User: The target is a GIY-YIG domain-containing protein from Rhizobiaceae: MAGYVYIVTNHKRGTLYIGVTSDLERRIFEHREGSTPGFASKYGCNRLVWYEEHLQIGTAIQREKSLKRWYREWKIELIEKMNPDWRDLYFQLW

The starting minibinder is: QAFLRAALERFAAANAAAQQQGGGGSPEAIRERKDRLADIFYDAYDRVVTTDPELARRLTRANYHFKRTGNLTEFERFLRSL

This is the structural model for those sequences.
Amino acid sequence: MAGYVYIVTNHKRGTLYIGVTSDLERRIFEHREGSTPGFASKYGCNRLVWYEEHLQIGTAIQREKSLKRWYREWKIELIEKMNPDWRDLYFQLW
Amino acid sequence: QAFLRAALERFAAANAAAQQQGGGGSPEAIRERKDRLADIFYDAYDRVVTTDPELARRLTRANYHFKRTGNLTEFERFLRSL
Repeated sequence: MAGYVYIVTNHKRGTLYIGVTSDLERRIFEHREGSTPGFASKYGCNRLVWYEEHLQIGTAIQREKSLKRWYREWKIELIEKMNPDWRDLYFQLW
Repeated sequence: QAFLRAALERFAAANAAAQQQGGGGSPEAIRERKDRLADIFYDAYDRVVTTDPELARRLTRANYHFKRTGNLTEFERFLRSL
């Protein structure tokens, strides 16, 4: 089963939340609805700005754990390599 | 509201054209079709998200329903509510 590691934010170069899921579209929709209690909801992190597909969810989980330990600037560089304008990527998911 | 209606009418037309091409085709053709539909929704969302966040949320729900089901039922309900 595919797994997705992703980053949501509240604005360009804003607060970053890293998560992992097997259903990226549903998880981001839940963030956008504010129906997931926690850090992302508290800081309004609902704009998807980066994601990465892995063939196995276990690999995505390890990637998520690694990314959570990264310096903020490295996470920003990762985002900007894929998405320099911090465009909301939700609408291209399907 | 007029700009939003026009954007959503473009989406319905693009979806109808995609349906006439069938569900098949190369993976690249399918992705390109999805990207065109995504751009229409993104443009509509982007125009309203700062001035009417609740309308933007309702647009997002219609987009989500369409992506999960393939039908425009919630989209049409949204249009009627404008």

Where do they meet?

Expert: The binder's second and third helices cover the target helix bearing Glu25, Phe29, Arg32 and Glu33, and the target's aromatic-rich tail, Arg87 to Trp94. All structures here are computed, and each edit's effect is inferred from the predicted interface, not measured.

User: What does p.Phe75Ile do?

Expert: Binder Phe75, in helix 4, has no lasting contact with the target. The edit is predicted to be helpful and enters the working design. Isoleucine makes no lasting contact either, so the interface doesn't explain the gain.

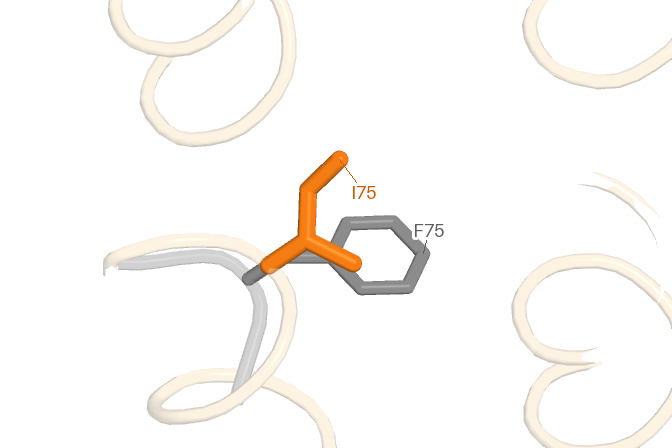
The p.Phe75Ile site, old side chain gray and new orange; target residues, blue in close-ups, are too distant to appear. The close-ups each come from a single predicted structure, whose polar contacts are dashed; the text goes by what most predictions agree on, which may be fewer bonds.

User: And p.Thr60Phe + p.Asn63Lys?

Expert: In binder helix 3, Thr60 rests against target Phe29 and Tyr90, and Asn63 against target Phe91. The pair is a large predicted loss and is dropped. No reliable binding arrangement emerges; phenylalanine may crowd the site, but this design cannot separate the edits.

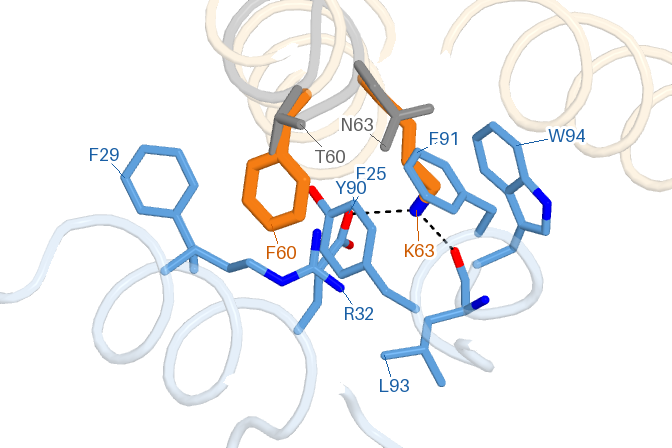
The p.Thr60Phe + p.Asn63Lys sites with target Phe29, Arg32, Tyr90 and Phe91.

User: What about p.Thr60Phe + p.Lys67Ala?

Expert: Along with that threonine, this replaces helix 3's Lys67, which forms a salt bridge with target Glu25, touches target Leu93 and Trp94, and hydrogen-bonds to the target backbone at Tyr90 and Leu93. Together they are predicted to destabilize the complex greatly, so neither stays. The binder's placement becomes uncertain, and either edit could be responsible.

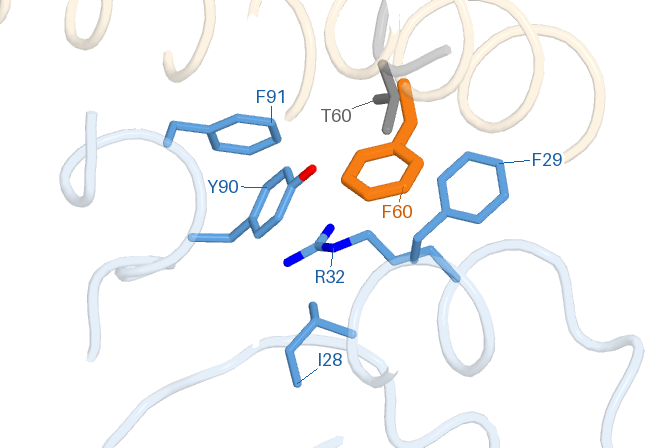
The p.Thr60Phe site with target Phe29, Arg32 and Tyr90.

User: And p.Lys67Ala alone?

Expert: The same lysine contacts are at stake, with binder Thr60 intact. This is predicted to be very harmful and is discarded. No dependable complex forms in the prediction, probably because alanine offers neither charge nor side-chain hydrogen bonds.

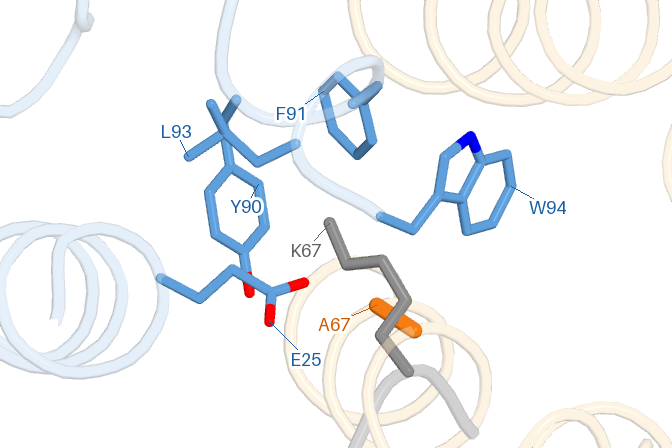
The p.Lys67Ala site with target Glu25, Tyr90 and Leu93.

User: How does p.Arg31His + p.Lys67Arg fare?

Expert: Binder Arg31, in helix 2, only grazes target Gln92 and Trp94, while binder Lys67 links the target's helix and tail. The predicted loss is large, and the working design stands. The docking is unresolved. Arginine keeps the charge but may be too broad for lysine's niche, though the histidine could also matter.

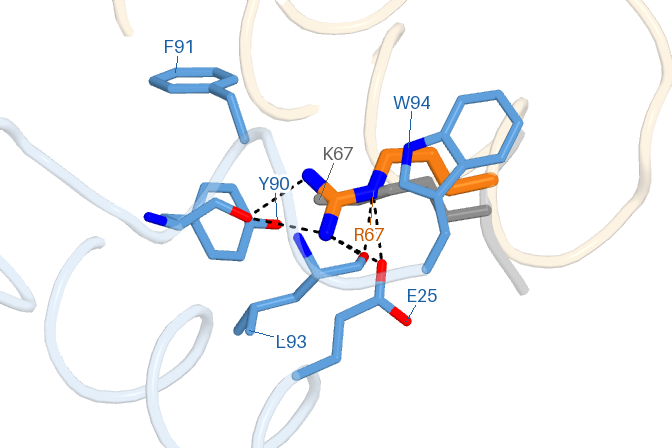
The p.Lys67Arg site with target Glu25, Leu93 and Trp94.

User: What about p.Asp39Glu + p.Asp46Glu?

Expert: In binder helix 2, Asp39 pairs with target Arg87, and Asp46 has no regular partner. Lengthening both acids gives a predicted gain, and both are kept. Binder Glu39 lacks the salt bridge here, and binder Glu46 approaches the similarly negative target Asp88, so the contacts leave the gain unexplained.

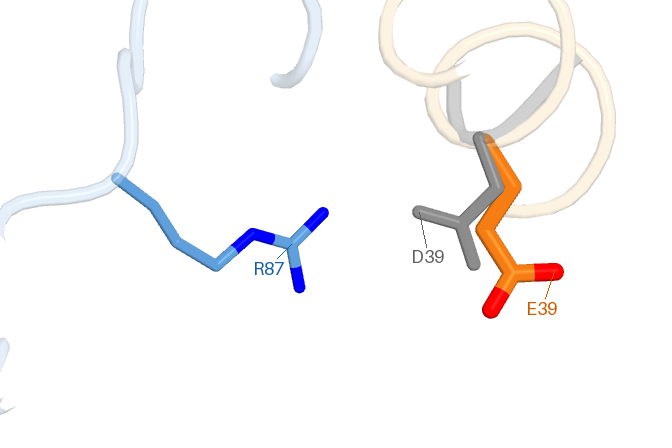
The p.Asp39Glu site with target Arg87.

User: What does p.Lys67Ala do in this background?

Expert: Binder Lys67 still engages target Glu25, Trp94 and the tail's backbone. Removing it is again predicted to be very harmful, so lysine stays. The variant has no trustworthy placement, suggesting those links remain important.

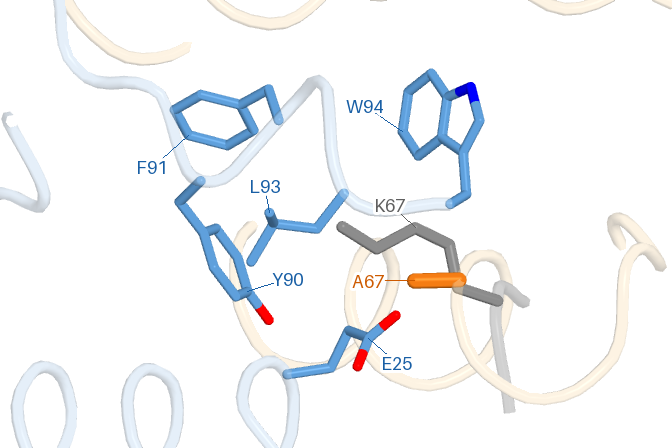
The p.Lys67Ala site with target Glu25, Tyr90 and Trp94.

User: And p.Lys34Val + p.Tyr45Leu?

Expert: On binder helix 2, Lys34 lies against target Trp94, while Tyr45 touches target Phe91 and hydrogen-bonds to target Arg32. A large predicted loss rules the pair out. The binding geometry is uncertain; either shorter side chain might fail to reach its partners.

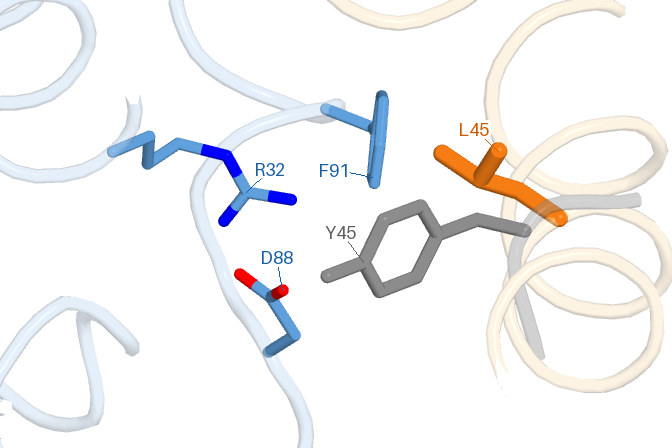
The p.Tyr45Leu site, overlaid on the earlier pose, with target Arg32, Asp88 and Phe91.

User: What happens with p.Thr60Ala?

Expert: Binder Thr60 now sits among target Phe29, Arg32 and Tyr90. The edit is predicted to destabilize the complex and is not kept. Alanine touches only target Phe91, so it probably underfills the space.

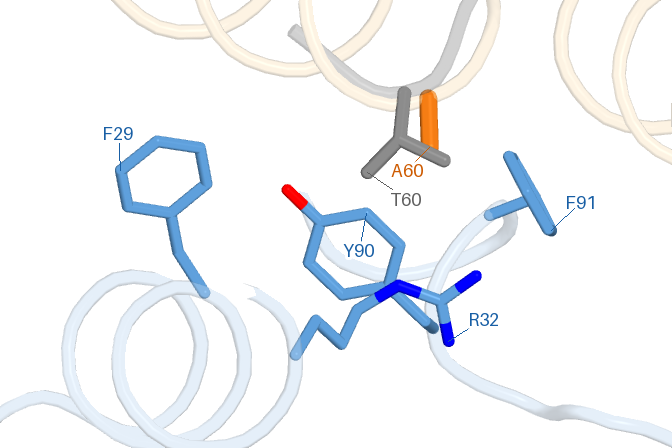
The p.Thr60Ala site with target Phe29, Arg32, Tyr90 and Phe91.

User: How about p.Phe41Arg + p.Glu46Arg?

Expert: In binder helix 2, Phe41 meets target Phe91 and Glu46 lies near target Asp88. This design is predicted to be very harmful and is set aside. The binder shifts: its Arg41 meets target Trp94, its Arg46 finds no stable partner, and its Lys34 and Leu37 leave that tryptophan. Losing aromatic packing may be the cause, though neither edit is isolated.

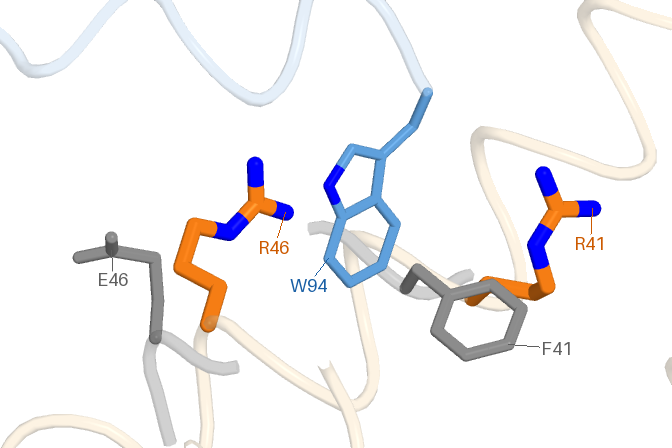
The p.Phe41Arg + p.Glu46Arg sites with target Trp94, the old binder overlaid on the new pose.

User: And p.Ala38Ile + p.Arg61Leu?

Expert: Binder Ala38, in helix 2, touches target Gln92; binder Arg61, in helix 3, contacts target Phe29 and forms a salt bridge with target Glu33. The predicted loss is large, so both revert. Isoleucine adds target Phe91 and Trp94, while leucine retains only target Phe29. The missing charge pair, or crowding by isoleucine, may outweigh the added packing.

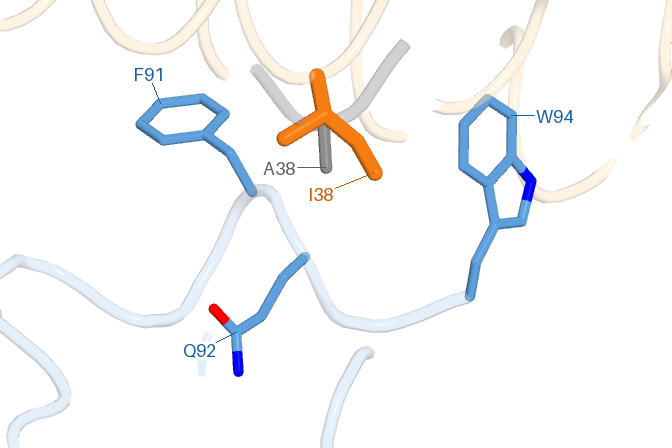
The p.Ala38Ile site with target Phe91, Gln92 and Trp94.

User: What about p.Tyr42Gln + p.Lys67Val?

Expert: Binder Tyr42, in helix 2, spans target Arg87, Asp88 and Phe91, and binder Lys67 holds its polar network. The edits are predicted to destabilize the complex severely and are dropped. Glutamine keeps only target Phe91; valine touches target Glu25 and Trp94 without the salt bridge or hydrogen bonds. Both losses plausibly contribute.

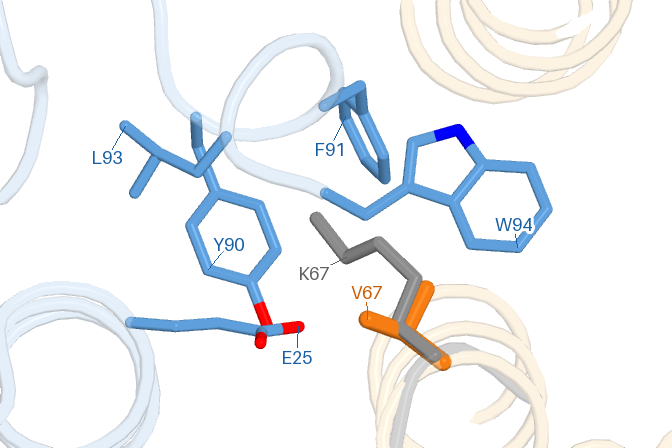
The p.Lys67Val site with target Glu25, Leu93 and Trp94.

User: What does p.Val49Lys do?

Expert: Binder Val49, in helix 2, has no persistent target contact. Lysine is predicted to be helpful and joins the working design. It sits near the likewise positive target Arg47, and binder Tyr45 loses its hydrogen bond to target Arg32, so the contacts offer no clear reason.

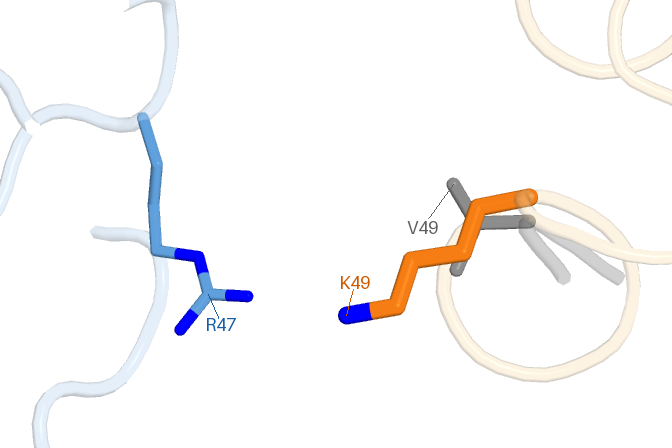
The p.Val49Lys site with target Arg47.

User: And p.Thr60Phe by itself?

Expert: Here binder Thr60 leans on target Phe29. The edit is a large predicted loss, and threonine remains. The ring reaches target Phe29, Arg32, Tyr90 and Trp94, but the binder moves, and its Lys34 and Leu37 lose that tryptophan. The bulk seems to force a poorer overall fit.

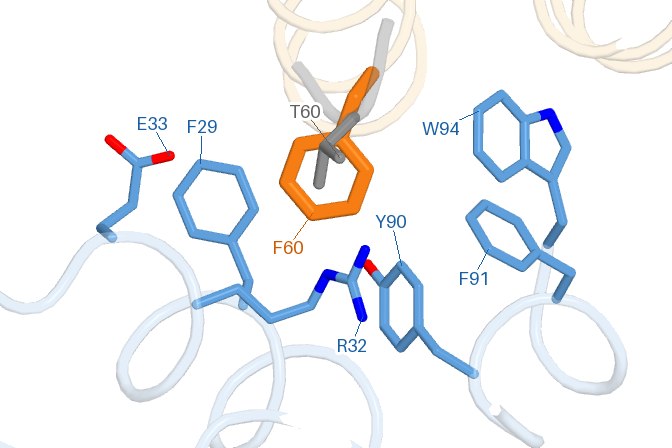
The p.Thr60Phe site with target Phe29, Arg32, Tyr90 and Trp94.

User: How does p.Lys34Phe + p.Tyr64Val fare?

Expert: Binder Lys34 flanks target Trp94, and helix 3's Tyr64 covers target Glu25, Arg26 and Phe29. Predicted to be very harmful, the pair is left out. No convincing arrangement appears. Valine may cover too little of the target helix, although the phenylalanine could share the blame.

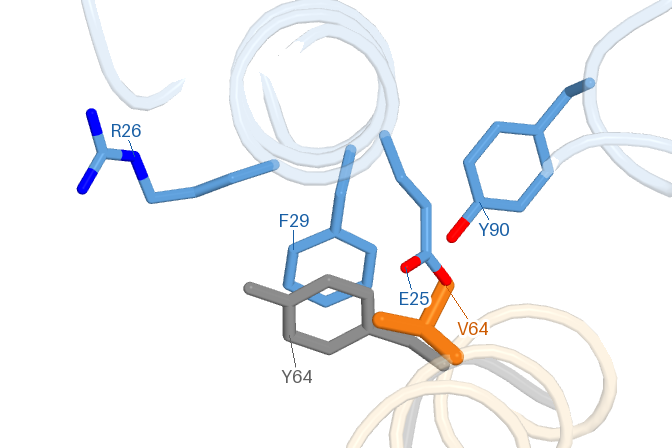
The p.Tyr64Val site, overlaid on the earlier pose, with target Glu25, Arg26 and Phe29.

User: What about p.Asn63Lys + p.Phe66Leu?

Expert: In binder helix 3, Asn63 touches target Phe91 and Phe66 touches target Trp94. The pair is predicted to stabilize the complex and is carried forward. Leucine keeps the tryptophan contact. Binder Lys63 lies along target Tyr90, Phe91 and Trp94 and hydrogen-bonds to target Leu93's backbone, while binder Lys67 gives up its bonds to target Tyr90 and Leu93. The new lysine's long stem and charged tip may suit the aromatic tail, but neither edit can take sole credit.

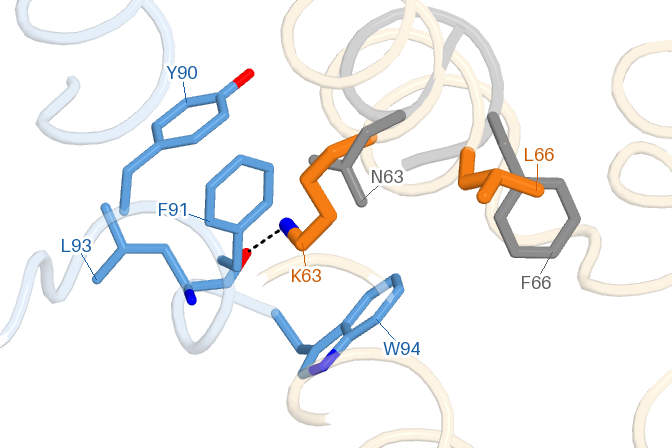
The p.Asn63Lys + p.Phe66Leu sites with target Tyr90, Phe91, Leu93 and Trp94.

User: And p.Ala38Lys + p.Tyr42Trp?

Expert: Binder Ala38 now just brushes target Phe91, Gln92 and Trp94, while binder Tyr42 still covers target Arg87, Asp88 and Phe91. The result is a large predicted loss, leaving the working design unchanged. The binder cannot be placed reliably; either larger side chain might crowd the tail.

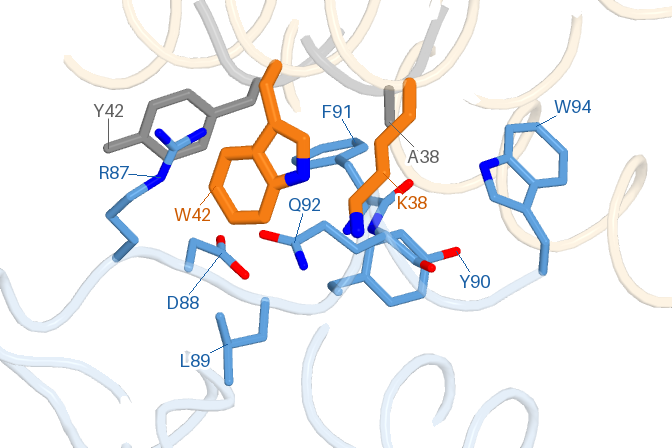
The p.Ala38Lys + p.Tyr42Trp sites, overlaid on the earlier pose, with target Arg87, Asp88, Phe91 and Gln92.

User: Which design comes out best, and what does this target want?

Expert: The best carries p.Asp39Glu + p.Asp46Glu + p.Val49Lys + p.Asn63Lys + p.Phe66Leu + p.Phe75Ile, a large predicted gain over the start, with a confidently modelled interface: QAFLRAALERFAAANAAAQQQGGGGSPEAIRERKDRLAEIFYDAYERVKTTDPELARRLTRAKYHLKRTGNLTEIERFLRSL

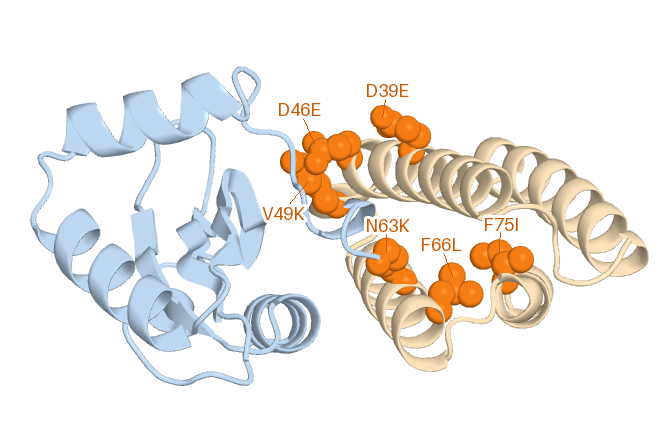
The final complex, target pale blue and binder pale orange, with changed side chains as orange spheres.

The predictions favor aromatic binder residues at 41, 42 and 45 around target Phe91, and the hydrocarbon portions of binder Lys34, Leu37 and Leu66 around target Trp94. They favor lysines at binder 63 and 67, which in this design hydrogen-bond to the target backbone at Leu93 and Trp94, respectively. Against the target helix, they favor the binder's compact Thr60, its broad Tyr64, and its Arg61 paired with target Glu33. Binder Glu39 also pairs with target Arg87 in the final model.

The clearest things to avoid are trimming binder Lys67 to alanine and making position 60 tiny or bulky. Enlarging binder Ala38 also looks risky, but that, like most of the other preferences, rests on paired edits or modelled contacts and is less certain.